Designing a minibinder against a bacterial SRPBCC domain-containing protein

Target sequence: MALSLLGRKNVHAELMIPAPAEAIWSVLTDAEGYQDWNPVFTSVTGEYRPGAKMAYLMRDKSGNETDVTASVAKLDEARELNQFGGIRGILTFDHHWLLEPVEGGIRVTQHEEYRGIGVWFWDPSWFKTAYERANEALRDRVLGNVEEETAP

Starting binder, 93 residues: DDDDEDDISQILRIFRRIFAPNPEEIEEAFQYLAKNPQAMMQFMNNLQRFKRLLERYAASGGSDAEDVEIAKAFIAMIDRLLARLRKLLAEAQ

The site on the SRPBCC domain-containing protein combined a hydrophobic stretch from Ile117 to Trp122, a patch from Gly86 to Phe93, and a strand carrying Thr66 to Thr69. The binder's first helix lay against the strand and the patch, and the following loop made a backbone hydrogen bond with target Phe121. Its other helices gathered around target Ile117, Trp120 and Phe121.

All structures and outcomes here were computed, not measured. Each round made replacements in the reference, the best design up to that point.

In round 1, modeling suggested that p.Ile8Ser + p.Arg17Asn greatly loosened binding relative to the starting design. In the binder's first helix, Ile8 had rested on target Ile87, and Arg17 had touched target Asn64 and hydrogen-bonded to Thr66. The variant could not be placed reliably on the target, leaving no new contacts to interpret, and it was dropped.

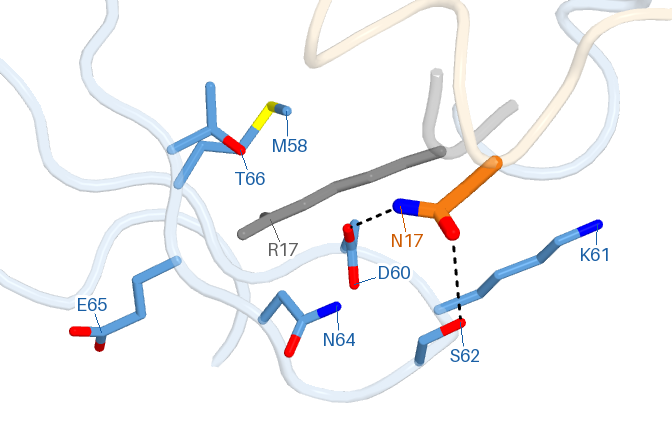
Binder p.Arg17Asn near target Asp60, Asn64 and Thr66, with the old side chain gray, the new one orange and target residues blue. The close-ups each come from a single predicted structure, whose polar contacts are dashed; the discussion ignores those that don't recur across predictions.

In round 2, judged against the reference, p.Ile11Leu + p.Ile18Ser improved predicted binding. In the first helix, Leu11 kept contact with target Ile87 and exchanged Gly86 for Leu91, perhaps because leucine, branching farther from the backbone, suited this nonpolar patch. In the binder's loop, Ser18 stayed against target Trp122 but no longer reached Phe127. Binder Arg17 also gained a salt bridge to target Asp60. Both replacements were carried forward, with their separate contributions unknown.

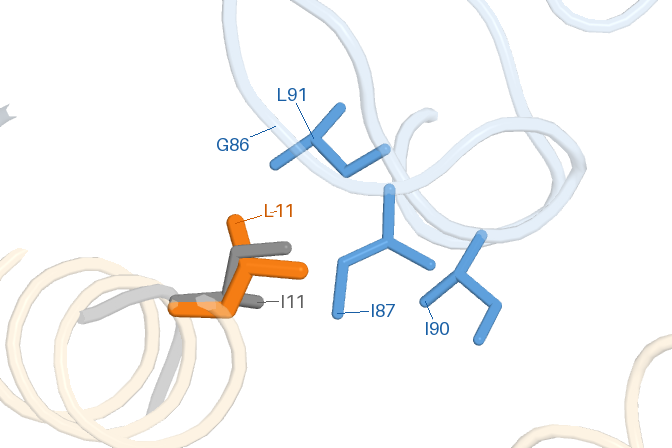
Binder p.Ile11Leu beside target Gly86, Ile87, Ile90 and Leu91.

Introduced in round 3, p.Ile8Phe + p.Ser18Gln was a setback for predicted binding. Binder Phe8 met target Ile87 as isoleucine had. Binder Gln18 added a hydrogen bond to target Trp122, contact with Phe127 and a backbone hydrogen bond with Asp123. Elsewhere, binder Arg13 left target Thr66 and binder Ile26 left target Phe121. These mixed changes offered no clear explanation, and the reference stood.

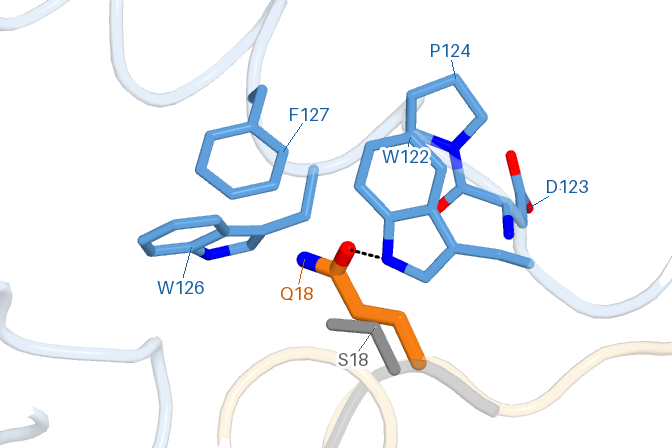
Binder p.Ser18Gln beside target Trp122, Asp123 and Phe127.

The modeled complex in round 4 suggested that p.Ala20Glu + p.Asn46Asp loosened binding. In the binder's loop, Glu20 kept the backbone bond to target Phe121 and formed a salt bridge with Lys61, but sat near the like charge of Asp123. In the third helix, Asp46 only grazed target Gly89 and Ile117, where asparagine had packed. Repulsion and poorer packing may have outweighed the new bridge. Neither replacement was kept.

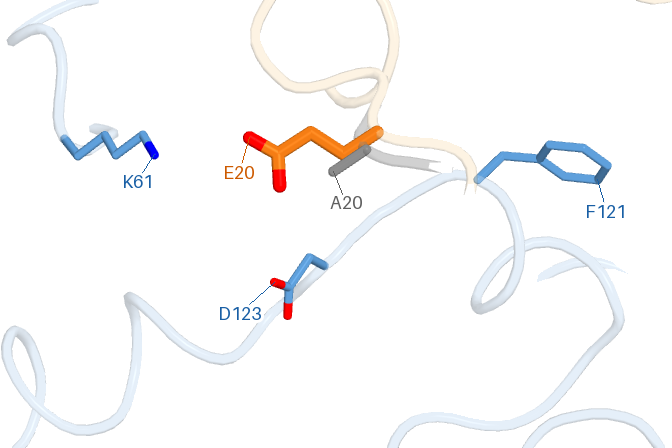
Binder p.Ala20Glu near target Lys61, Phe121 and Asp123.

In round 5, p.Ala29Glu + p.Arg49Val sharply diminished predicted binding against the reference. Position 29, in the binder's second helix, still lay on target Trp120, but now brought a charge to a largely nonpolar ring. In the third helix, Val49 lost arginine's hydrogen bond to the backbone of target Arg88 and merely brushed Ile90. Either change could have been costly, and both were discarded.

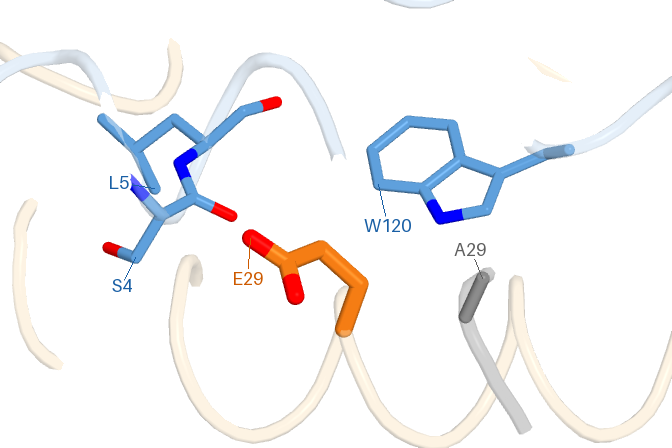
Binder p.Ala29Glu near target Ser4, Leu5 and Trp120.

Introduced in round 6, p.Arg13Asn + p.Asn22Leu was a large predicted setback. Asn13, in the first helix, touched target Thr66 as arginine had. In the binder's loop, Leu22 settled on target Trp120 and Phe121, whereas asparagine had hardly reached Trp120. Binder Glu25 lost its salt bridge to target Lys9, but the contacts did not account for so large a decline. The reference was retained.

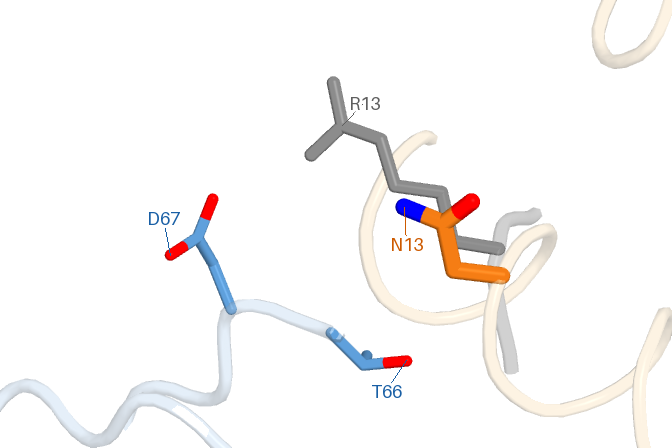
Binder p.Arg13Asn beside target Thr66 and Asp67.

For round 7, the model suggested that p.Glu28Arg + p.Leu47Asp loosened binding. Position 28, in the second helix, went from grazing target Leu5 to having no lasting contact. In the third helix, Leu47 had packed against target Ile117, which aspartate scarcely reached. Trading a hydrophobic partner for a carboxylate seemed the likelier cause, and the pair was dropped.

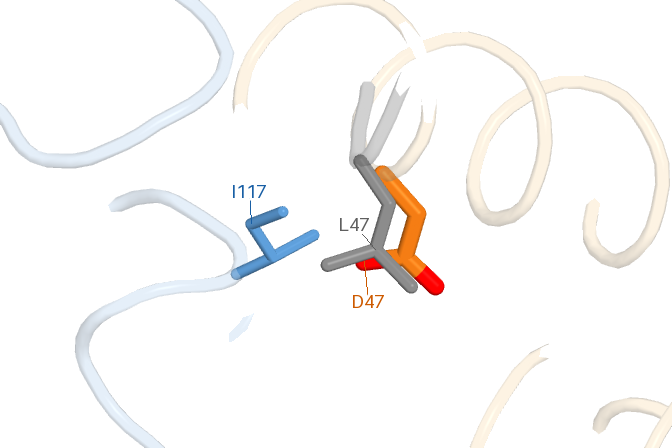
Binder p.Leu47Asp beside target Ile117.

In round 8, judged against the reference, p.Asp7Thr + p.Pro21Val improved predicted binding. Thr7, in the first helix, kept target Ile87 and added Gly86. In the binder's loop, Val21 rested on target Phe121, which proline had only skimmed, and neighboring Ala20 gained a backbone hydrogen bond with target Trp122. Removing a charge beside a nonpolar patch and freeing the loop from proline's constraint may both have helped. This became the reference.

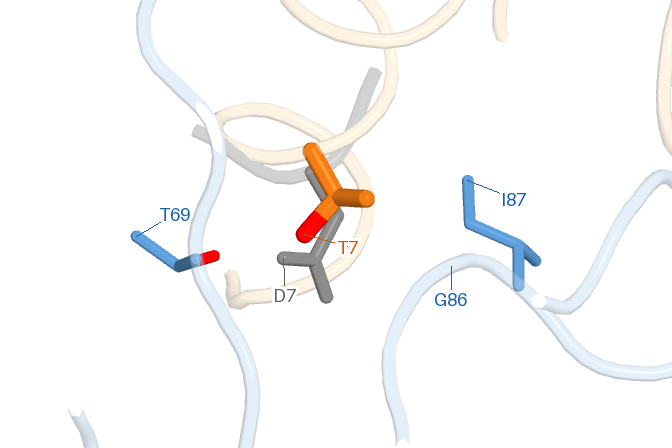
Binder p.Asp7Thr near target Thr69, Gly86 and Ile87.

Introduced in round 9, p.Leu11Phe + p.Asn46Phe was a severe setback for predicted binding. Binder Leu11 had fitted among target Ile87, Leu91 and Phe93, and binder Asn46 against target Gly89 and Ile117. Aromatic rings may have crowded one or both spaces, but no dependable bound arrangement emerged to show it. Both were discarded.

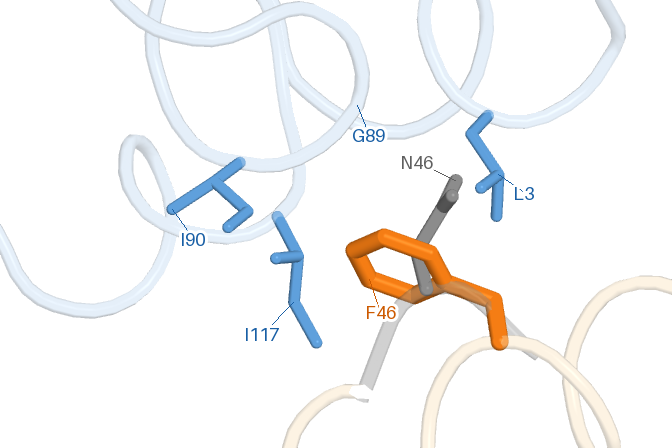
Binder p.Asn46Phe near target Leu3, Gly89, Ile90 and Ile117.

The modeled complex in round 10 suggested that p.Asn46Asp + p.Leu53Met loosened binding. In the third helix, Asp46 kept target Ile117 but lost Gly89, while Met53 met target Ile87 more fully than leucine had. Binder Asp4 lost its own contact with that isoleucine. This second decline with Asp46 hinted that a negative charge was unwelcome there, although it was never tested alone. The reference stood.

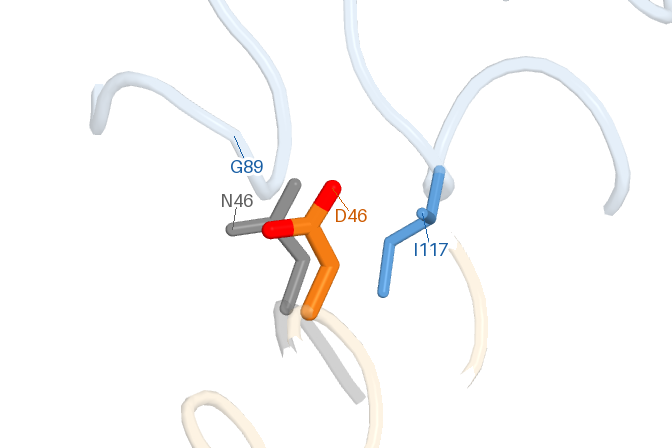
Binder p.Asn46Asp beside target Gly89 and Ile117.

In round 11, p.Ile26Val + p.Leu47Asn diminished predicted binding against the reference. In the second helix, the shorter Val26 gave up contact with target Trp120. Binder Asn47 still touched target Ile117, but with a polar amide in place of hydrocarbon. Both changes plausibly weakened hydrophobic packing, and neither was kept.

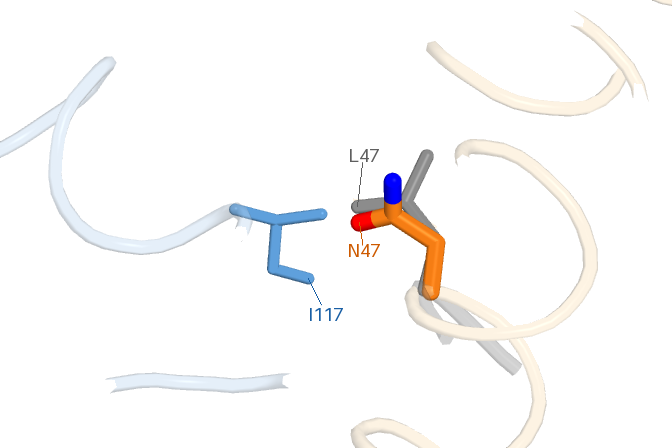
Binder p.Leu47Asn beside target Ile117.

Introduced in round 12, p.Ser18Tyr + p.Phe43Met was roughly neutral for predicted binding. Binder Tyr18 kept the backbone bond that serine by then made with target Asp123, and shifted its packing from Trp122 to Trp126 and Phe127. In the third helix, Met43 covered target Ile117 and Trp120 as phenylalanine had. Binder Val21 slipped off target Phe121, so gains and losses may have canceled. The reference was unchanged.

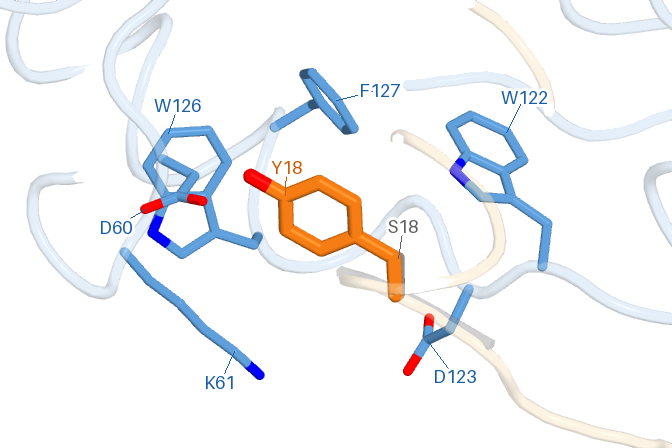
Binder p.Ser18Tyr near target Trp122, Asp123, Trp126 and Phe127.

For round 13, the model suggested that p.Phe19Asn + p.Glu25Ala loosened binding. In the binder's loop, Asn19 lost phenylalanine's contact with target Phe121, and Ala20 lost its backbone bonds to target Phe121 and Trp122. In the second helix, Ala25 lay on target Trp120, whereas glutamate had grazed Ser4 and Lys9. The ring of binder Phe19 may have helped align the loop for backbone pairing. The variant was dropped.

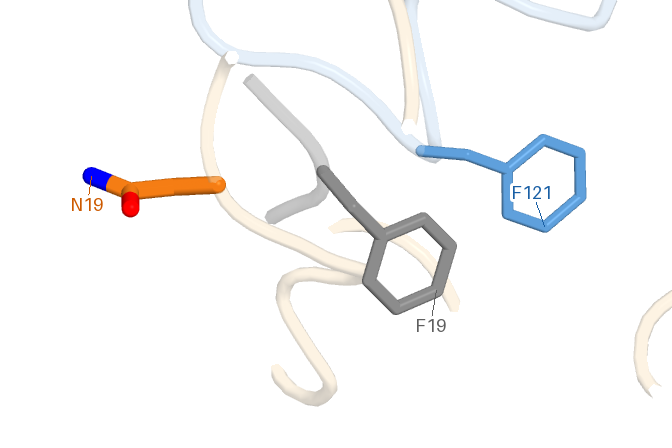
Binder p.Phe19Asn beside target Phe121.

In round 14, judged against the reference, p.Val21Leu + p.Phe50Tyr greatly diminished predicted binding. Binder Leu21 remained on target Phe121. In the third helix, Tyr50 kept target Ile90 but exchanged Ile117 for Gly89, and binder Asn46 lost both of those partners. The added hydroxyl may have disturbed a snug nonpolar fit, though the larger leucine could also have contributed. Neither was kept.

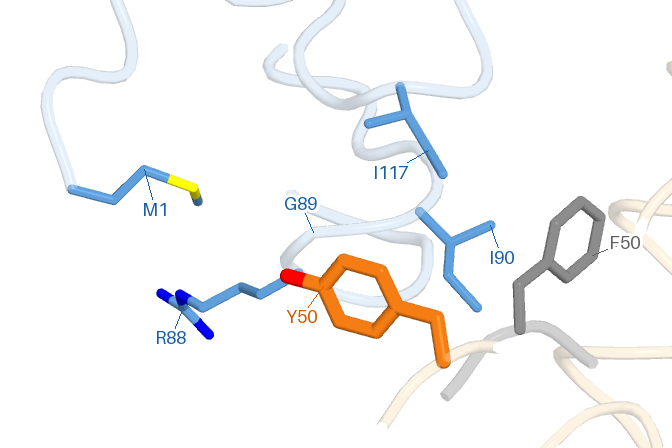
Binder p.Phe50Tyr near target Gly89, Ile90 and Ile117.

Introduced in round 15, p.Arg17Ala + p.Phe43Val was an improvement for predicted binding. Binder Ala17 simply touched target Asp60, where arginine had made a salt bridge. Binder Val43 kept target Trp120 but lost Ile117. The contacts did not explain the gain, although they showed that the bridge was dispensable in this setting. Both replacements were carried forward.

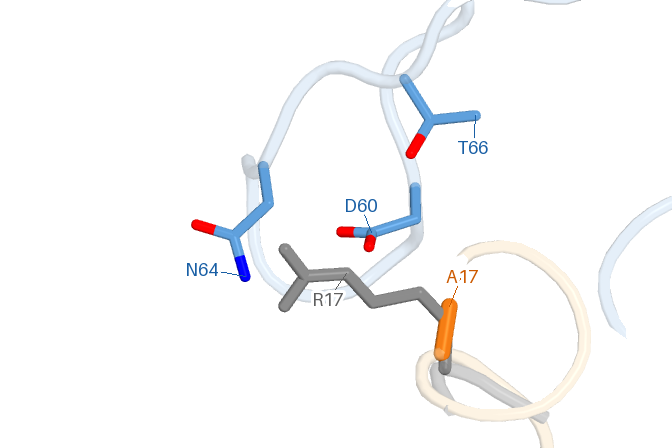
Binder p.Arg17Ala near target Asp60, Asn64 and Thr66.

The best design overall carried p.Asp7Thr + p.Ile11Leu + p.Arg17Ala + p.Ile18Ser + p.Pro21Val + p.Phe43Val. It was predicted to bind far better than the starting design, with a confidently modeled interface.

Final sequence: DDDDEDTISQLLRIFRASFAVNPEEIEEAFQYLAKNPQAMMQVMNNLQRFKRLLERYAASGGSDAEDVEIAKAFIAMIDRLLARLRKLLAEAQ

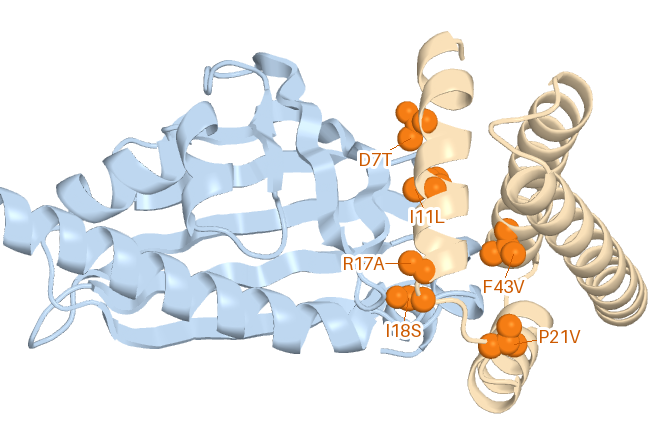
The whole final complex, with the target pale blue, the binder pale orange and side chains that differ from the start as orange spheres.

Because replacements came in pairs, preferences at single positions remained inferences. The predictions favored a first helix with Thr7, Ile8 and Leu11 around target Ile87, and a loop with Phe19 and Val21 on target Phe121, while binder Ser18 and Ala20 paired with the target backbone. They favored nonpolar binder residues at 26, 29 and 43 around target Trp120, with binder Leu47 and Phe50 against target Ile117. Binder Gln10, never varied, and Arg49 supplied hydrogen bonds to target Thr69 and Arg88 respectively.

Binder positions 18 and 43 accepted side chains of different sizes, and position 17 needed no charge. The predictions disfavored designs with acidic residues at binder positions 20, 29 or 46, polar residues at 19 or 47, serine at 8, phenylalanine at 8, 11 or 46, or tyrosine at 50. Overall, they favored closely fitted nonpolar side chains around a backbone-paired loop.